Nanobody design against a DUF4097 family protein

The target was a DUF4097 family beta strand repeat-containing protein from Bacillales.

Target sequence: MLLRLLFQAVLSKKLETKNDDIILSEVNIKGSVDASLSNGNIEVTKVAVDDALKLKTKNGDITGTVKGSYDVFRISSKASKGKNNLPEDKREGAKTLEVSSNNGDISLEFVD

Starting nanobody, numbered sequentially along the chain: EVQLVESGGGLVQAGGSLRLSCVASGISLSDSLVAWYRQPPGNERDWVATISDDKIRYADSVKGRFTVSRDNAKNTLYLQMNSLEPEDTATYYCWDNGGNIWGQGTLVTVSS

A model of the two together, with the target as the first chain:
């Protein structure tokens, strides 16, 4: 099932599901996004947050693009059994990016 | 034209204080997440402090010594730096998330 945030989401948003993919496309959130699921992929496309972007799945990949420069994010990431293109711990930044997958790959790029 | 201009840098002895200013034109700081960064000589740019509508955050290395604030009527971001240490020597930049724009920087040199 596709879960899409609507344009009018101006505050923090928490998304939880067990077995459906989470897809966030071209959304701008003034607060934070906290998206988690057990079995499925998280796909983001040009997602912007002002505070924190938290993406977690147990069994699935986390892929896509985050709007903003790499150096403005504090990053915490872990791909326990998969590939991860992010540093596991980048301590400092104006915004927070927190990403984890137990059994999947993490591949996020930063775009303007 | 959108512009951020930092000022207030200079030479100060360890233990001293400085107040930096960042004046914005062509863009409003009042609705944005804004931050101070610094770049020590020969090093990468480090996050210092962030202010938004409802949050103020500081890097661990400056917590308790630095205070970020803004004056919306003057469209100005401030950084009050107390108890300065030689490792605070850097070019200080302001950054506005809304415009994704950086100032030119102001040099702070802390001597022992």
């Amino acid at each position: 099932m596709l879960l899409r945030l609507l344009f009018q989401a101006v505050l923090s948003k928490k998304l939880e599901t067990k077995n459906d993919d989470i897809i966030l496309s071209e959304v701008n959130i003034k607060g934070s996004v906290d998206a988690s699921l057990s079995n499925g992929n998280i796909e983001v496309t040009k997602v912007a947050v002002d505070d924190a972007l938290k993406l977690k799945t147990k069994n699935g990949d986390i892929t896509g693009t985050v709007k903003g420069s790499y150096d403005v994010f504090r990053i915490s990431s872990k791909a326990s059994k998969g590939k991860n293109n992010l540093p596991e711990d980048k301590r400092e930044g104006a915004k927070t990016l927190e990403v984890s997958s137990n059994n999947g790959d993490i591949s996020l790029e930063f775009v303007d | 034209e959108v512009q951020l201009v930092e000022s207030g840098g200079g030479l100060v002895q360890a233990g001293g204080s400085l107040r930096l200013s960042c004046v914005a034109s062509g863009i409003s700081l009042s609705d944005s997440l804004v931050a101070w960064y610094r770049q020590p000589p020969g090093n990468e740019r480090d996050w210092v402090a962030t202010i938004s509508d409802d949050k103020i955050r500081y890097a661990d290395s400056v917590k308790g010594r630095f205070t970020v604030s803004r004056d919306n009527a003057k469209n100005t971001l401030y950084l009050q730096m107390n108890s300065l240490e030689p490792e605070d020597t850097a070019t200080y930049y302001c950054w506005d998330n809304g415009g994704n724009i950086w100032g030119q920087g102001t040099l702070v040199t802390v001597s022992s």

All structures and binding effects here were computed rather than measured, and they may be mistaken.

Trial 1 changed L to V at position 33, in the binder's CDR1. The starting design had no reliable placement on the target, so L33 had no assignable contacts. With this replacement, recognition of the target was predicted to deteriorate. The variant could not be placed either, leaving no contacts to explain the result.

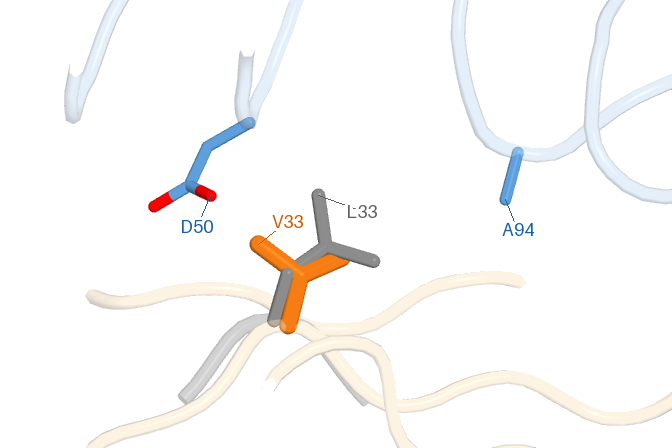
L to V at position 33, with the old side chain in gray, the new one in orange, and target D50 and A94 in blue. The close-ups each come from a single predicted structure, whose polar contacts are dashed; a bond that most other predictions lack is treated as absent in the text.

Trial 2 changed N to L at position 100, in CDR3, exchanging an amide with no known partner for a hydrophobic side chain. Against the running best, still the starting design, this was predicted to give a poorer binder. No dependable complex emerged to show why.

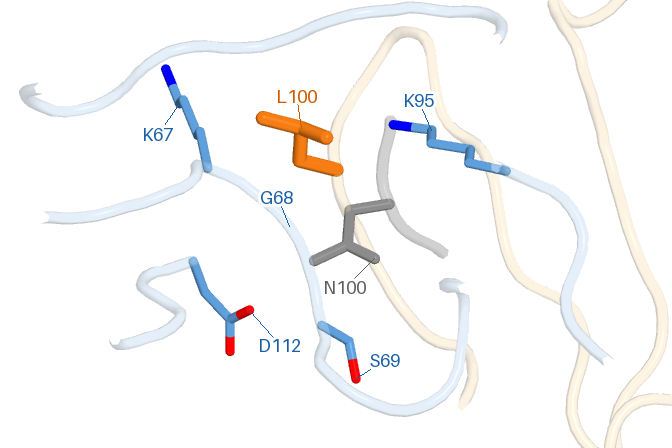
N to L at position 100, with target K67, G68, S69, K95 and D112.

Trial 3 changed T to I at position 50 and R to I at position 57, both in CDR2, and W to L at position 95 in CDR3. None had established contacts. Predicted binding after these replacements was reduced. The added aliphatic side chains left the binder's placement unresolved.

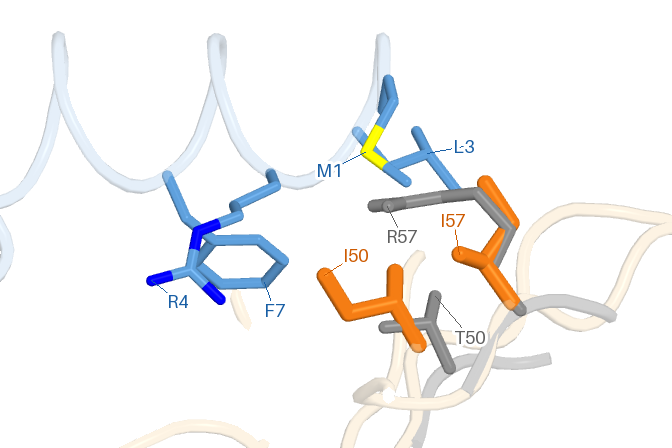
R to I at position 57 and T to I at position 50, with the old binder overlaid on the new pose beside target M1, L3, R4 and F7.

Trial 4 combined L to V at position 33 with two CDR3 replacements, N to S at position 97 and G to F at position 98. The old residues again had no defined partners. When all three were made, predicted binding went up sharply, and this became the running best.

The binder now had a defined site. Its V33 and S97 lay against target D50, with S97 hydrogen bonding to that residue's backbone, while F98 rested on target A9, N28, I29, K30 and D50. An aromatic ring in place of glycine plausibly supplied an anchor by burying a broad surface. Since V33 alone had been unfavorable, the gain probably required one or both CDR3 replacements.

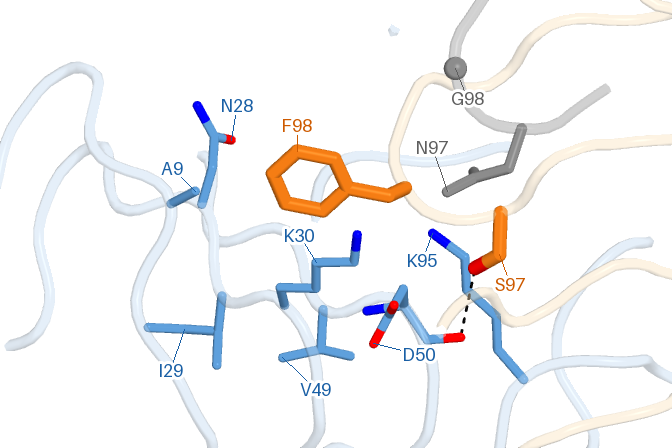
N to S at position 97 and G to F at position 98, with target A9, N28, I29, K30 and D50.

Trial 5 changed T to Y at position 50, S to R at position 97 and F to W at position 98. Binder T50 had touched target A94, S97 had bonded to the target's D50 backbone, and F98 had covered the patch around target I29. The computed verdict was a much worse binder. The variant had no reliable placement. All three side chains grew, so crowding was a possible cause, though none could be blamed individually.

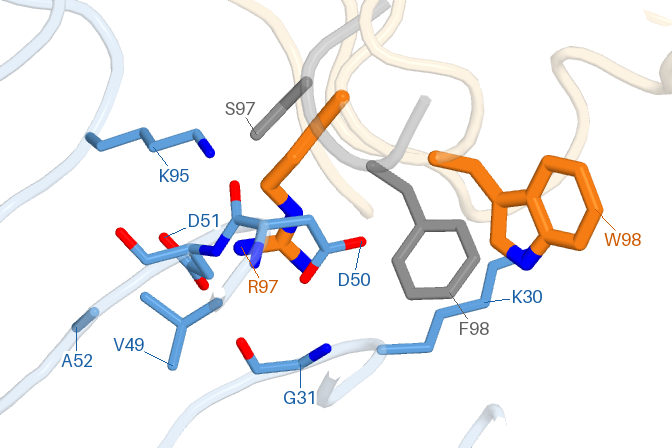
S to R at position 97 and F to W at position 98, overlaid on the earlier pose near target K30, D50, D51 and K95.

Trial 6 changed V to N at position 33, T to Q at position 50 and A to K at position 59. The old residues had touched target D50, A94 and, faintly, E92, respectively. With these replacements, recognition was expected to deteriorate.

The new contacts looked attractive: binder N33 hydrogen bonded to the target backbone at D50 and A94, Q50 did so at A94, and K59 formed a salt bridge with target E92. Binder S97 also gained a bond to target D50. However, binder R57 lost its bond to the target's A94 backbone, and binder D46 replaced D60 as a like charge near target E92. The new polar contacts may not have repaid that lost bond and the cost of shedding water.

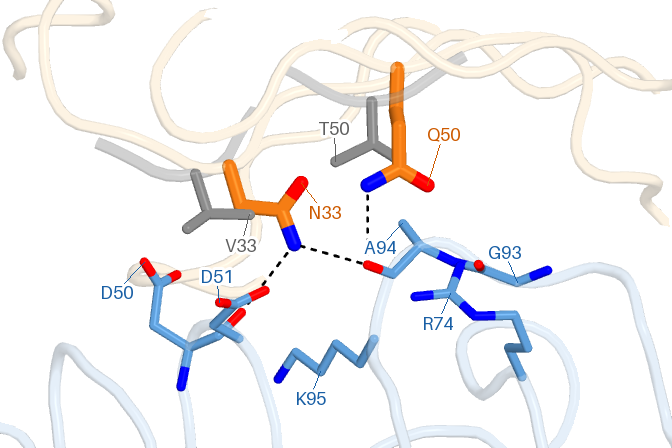
V to N at position 33 and T to Q at position 50, with target D50, D51, R74 and A94.

Trial 7 changed only R to K at position 57. Binder R57 had hydrogen bonded to the target backbone at G93 and A94 and lain against target R74 despite their shared charge. Against the running best, lysine was predicted to make a far poorer binder. The complex was no longer well defined. Because the charge was retained, the likely loss was arginine's flat guanidinium group, which can stack on another arginine while donating several hydrogen bonds.

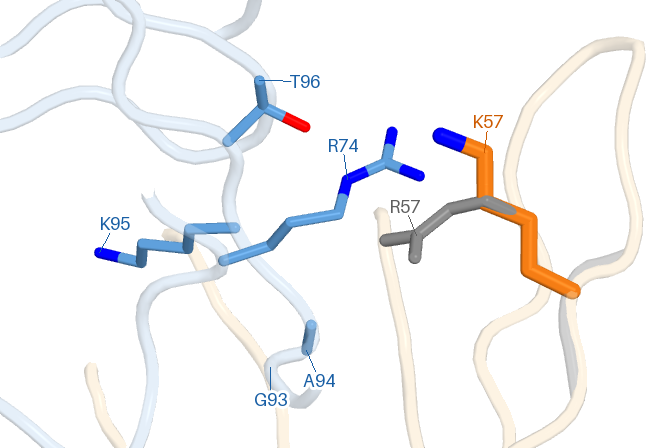
R to K at position 57, overlaid on the earlier pose near target R74, G93 and A94.

Trial 8 changed D to E at position 31, T to L at position 50 and S to I at position 97. Binder D31 had grazed target K30, T50 had met target A94, and S97 had bonded to target D50. Modelled binding afterward was greatly reduced. No trustworthy pose remained. Losing the small serine and its hydroxyl was one plausible cause, but the other replacements could have contributed.

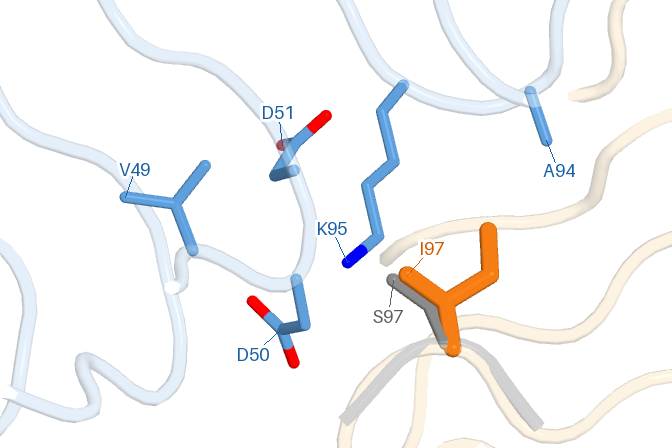
S to I at position 97, overlaid on the earlier pose near target V49, D50 and K95.

Trial 9 changed D to K at position 31, R to S at position 57 and F to Y at position 98. Binder D31 had been at the edge of target K30, R57 had held the target's G93 and A94 backbone, and F98 had covered target N28 through K30. With all three made, predicted binding went down steeply. The variant had no settled position. Given trial 7, removing the arginine might have sufficed, so this said little about tyrosine itself.

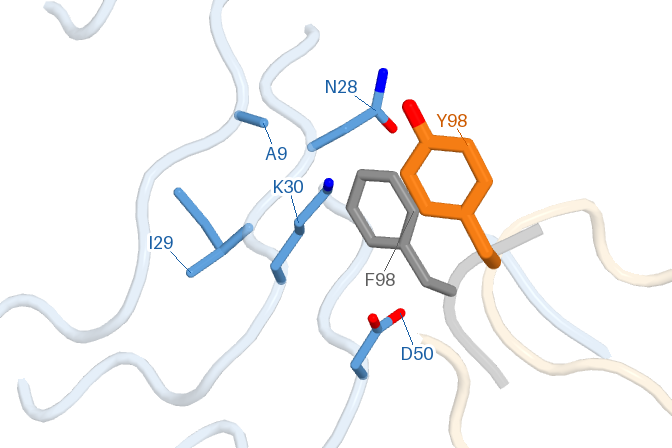
F to Y at position 98, with target A9, N28, I29, K30 and D50.

Trial 10 changed S to Y at position 32, S to K at position 52 and W to D at position 95. The serines had only brushed target K30 and D51, respectively, whereas W95 had rested on target V72, A94 and K95. The prediction marked this as a much worse binder. New contacts could not be assigned. Aspartate probably suited the nonpolar valine and alanine poorly, although it was not tested alone.

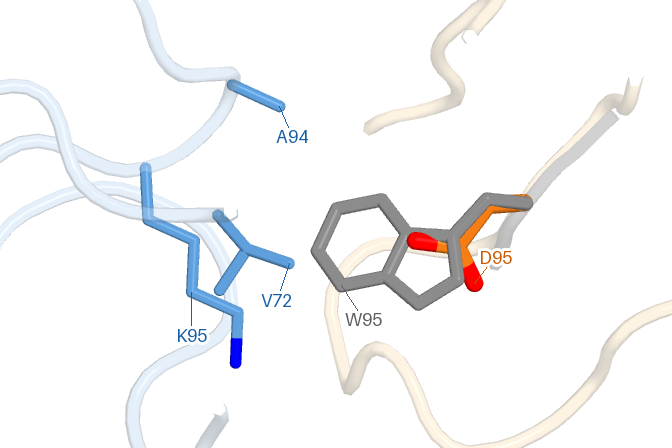
W to D at position 95, overlaid on the earlier pose near target V72, A94 and K95.

Trial 11 changed V to T at position 33, T to S at position 50 and S to D at position 97. Binder V33 and S97 had both contacted target D50, and T50 had touched target A94. With this set, recognition was predicted to deteriorate severely. The model gave no firm arrangement. Repulsion between binder D97 and target D50 was a reasonable suspect among the three changes.

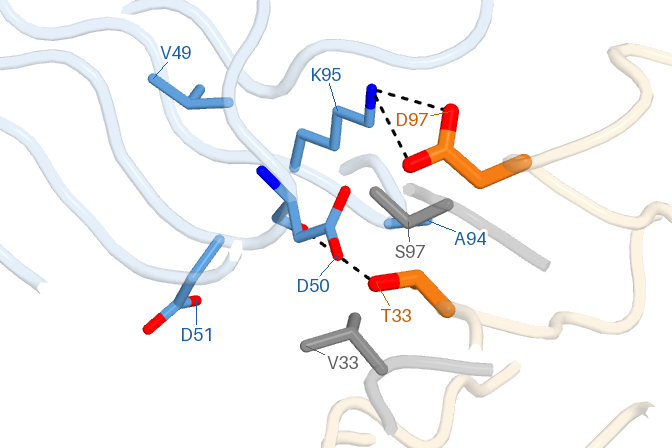
S to D at position 97 and V to T at position 33, with target D50, D51 and K95.

Trial 12 changed only W to Y at position 95, where tryptophan had lain against target V72, A94 and K95. Against the running best, this was predicted to give a far better binder, and it was carried forward.

Binder Y95 kept the packing on target V72 and A94 and hydrogen bonded to target K95. Elsewhere, binder Y37 met target D71, binder R45 and N100 bonded to target S69 and K95, respectively, and binder D60 no longer sat near the like charge of target E92. The smaller ring apparently preserved the nonpolar contact while letting neighboring residues settle closer.

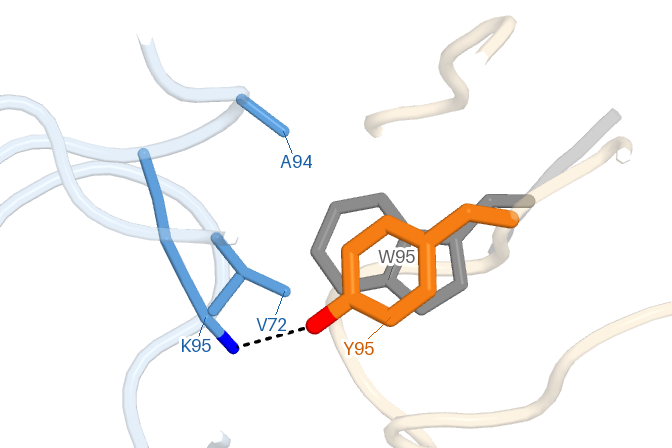
W to Y at position 95, with target V72, A94 and K95.

Trial 13 changed S to N at position 52, a CDR2 site with no persistent target contact in the running best. Predicted binding after this single replacement was greatly reduced. The binder could no longer be placed with confidence, a result the earlier contacts did not explain.

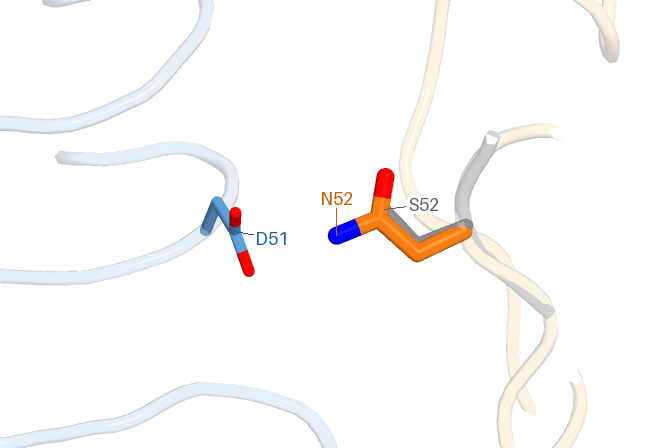
S to N at position 52, overlaid on the earlier pose near target D51.

Trial 14 changed A to L at position 59, F to L at position 98 and N to S at position 100. Binder A59 had skimmed target E92, F98 had covered target N28, I29, K30 and D50, and N100 had bonded to target K95. When these were made together, computed binding fell a long way. No clear pose survived. Leucine may have covered the patch less well than a flat ring, and serine may have been too short to keep the bond.

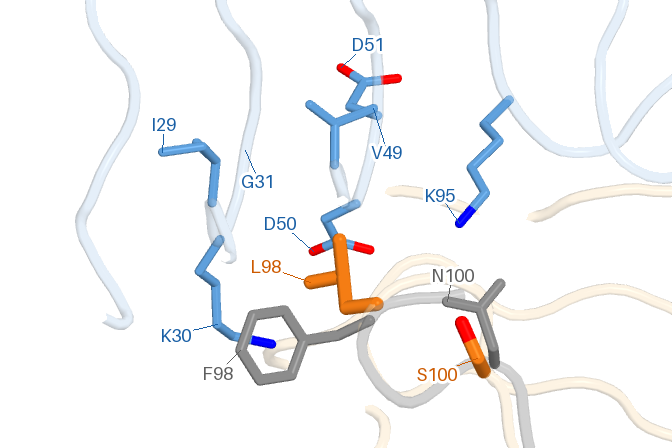
F to L at position 98 and N to S at position 100, overlaid on the earlier pose near target I29, K30, D50 and K95.

Trial 15 changed V to N at position 34, S to N at position 52 and D to E at position 53. None of the old residues had touched the target consistently. The computed verdict was a better binder, and all three entered the running best.

Binder N52 hydrogen bonded to target D51, while N34 and E53 made no lasting contact. Binder S32 and the V33 backbone gained bonds to target D50, and V33 also met target D51. Hydrogen bonds from binder D31, R45 and Y95 to target K30, S69 and K95, respectively, were lost. Because N52 alone had been strongly unfavorable, one or both companion replacements probably shifted the loops enough to accommodate it.

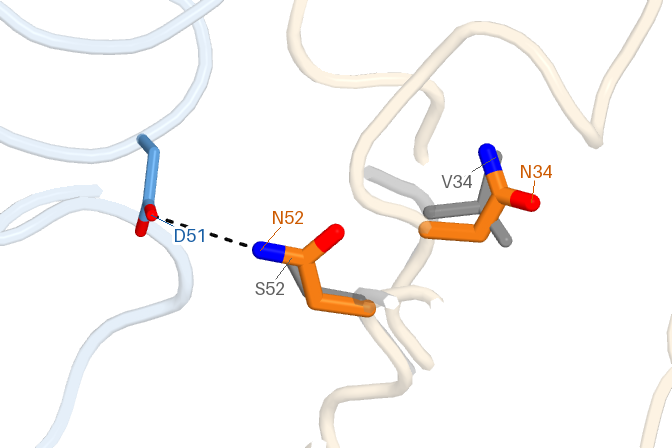
S to N at position 52 and V to N at position 34, with target D51.

Trial 16 changed S to T at position 28, S to G at position 30 and I to T at position 56, all sites without a regular target partner. With these replacements, recognition was expected to continue essentially unaltered, and they were not kept. The new residues also made no steady contact, which probably explained the tolerance, although binder S97 picked up packing against target K95.

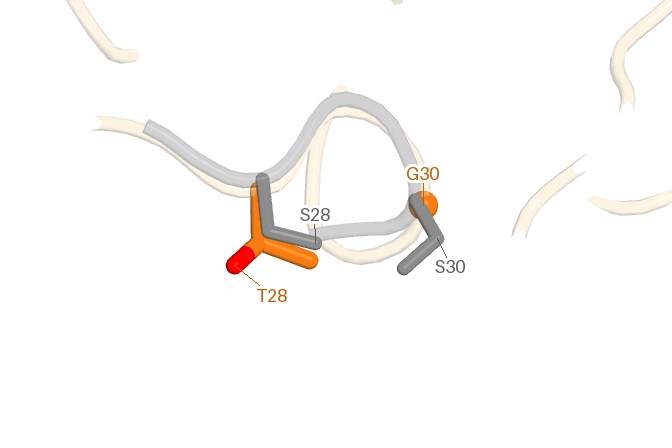
S to T at position 28 and S to G at position 30, with no target residue near enough to draw.

Trial 17 changed V to Y at position 33, N to V at position 52 and F to H at position 98. Binder V33 had contacted target D50 and D51, N52 had bonded to target D51, and F98 had covered its patch while bonding through its backbone to target D50. Against the running best, the set was predicted to leave a far poorer binder. Its placement became uncertain. Added bulk at 33, the missing amide at 52 and a more polar ring at 98 were all possible causes.

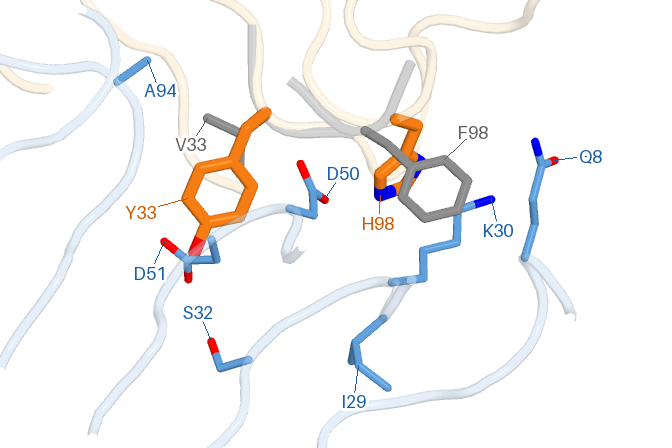
V to Y at position 33 and F to H at position 98, overlaid on the earlier pose near target I29, K30, D50 and D51.

The best design overall came from trial 15, with a confidently modelled interface and far better predicted binding than the start. It carried V33, S97 and F98 from trial 4, Y95 from trial 12, and N34, N52 and E53 from trial 15.

Final sequence: EVQLVESGGGLVQAGGSLRLSCVASGISLSDSVNAWYRQPPGNERDWVATINEDKIRYADSVKGRFTVSRDNAKNTLYLQMNSLEPEDTATYYCYDSFGNIWGQGTLVTVSS

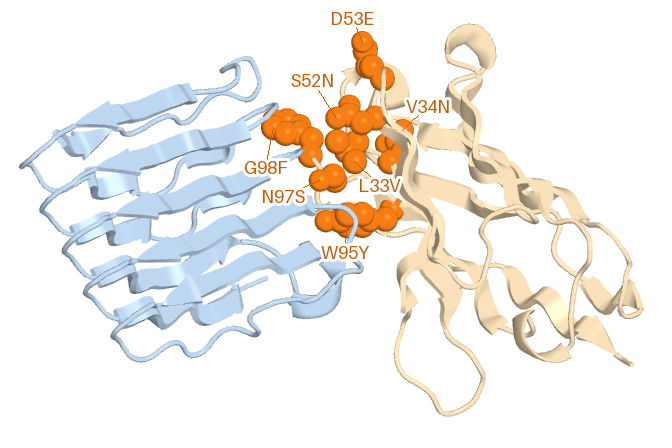
The whole final complex, with the target in pale blue, the binder in pale orange and side chains that differ from the start as orange spheres.

The predictions favored a binder that surrounded target D50 and D51 with compact, uncharged residues: S32, V33, N52 and S97, hydrogen bonding through side chains or backbone. They also favored two aromatic rings, F98 over target N28, I29, K30 and D50, and Y95 over target V72 and A94. Binder R57 held the target's G93 and A94 backbone, with T50 alongside. Single replacements gave the clearest support to arginine over lysine at 57 and tyrosine over tryptophan at 95.

Around this core, binder D31 and R45 formed salt bridges with target K30 and D71, respectively, and binder N100 bonded to target D112. Framework aromatics also took part, with Y37 on target D71 and A94, W47 on target E92 and G93, and W102 on target V72.

The predictions disfavored removing binder R57 or introducing N52 without its companion replacements. Bulky or charged residues at 97, departures from phenylalanine at 98 or threonine at 50, and aspartate at 95 also accompanied poorer predicted binding, but only in combinations, so those cautions were less certain.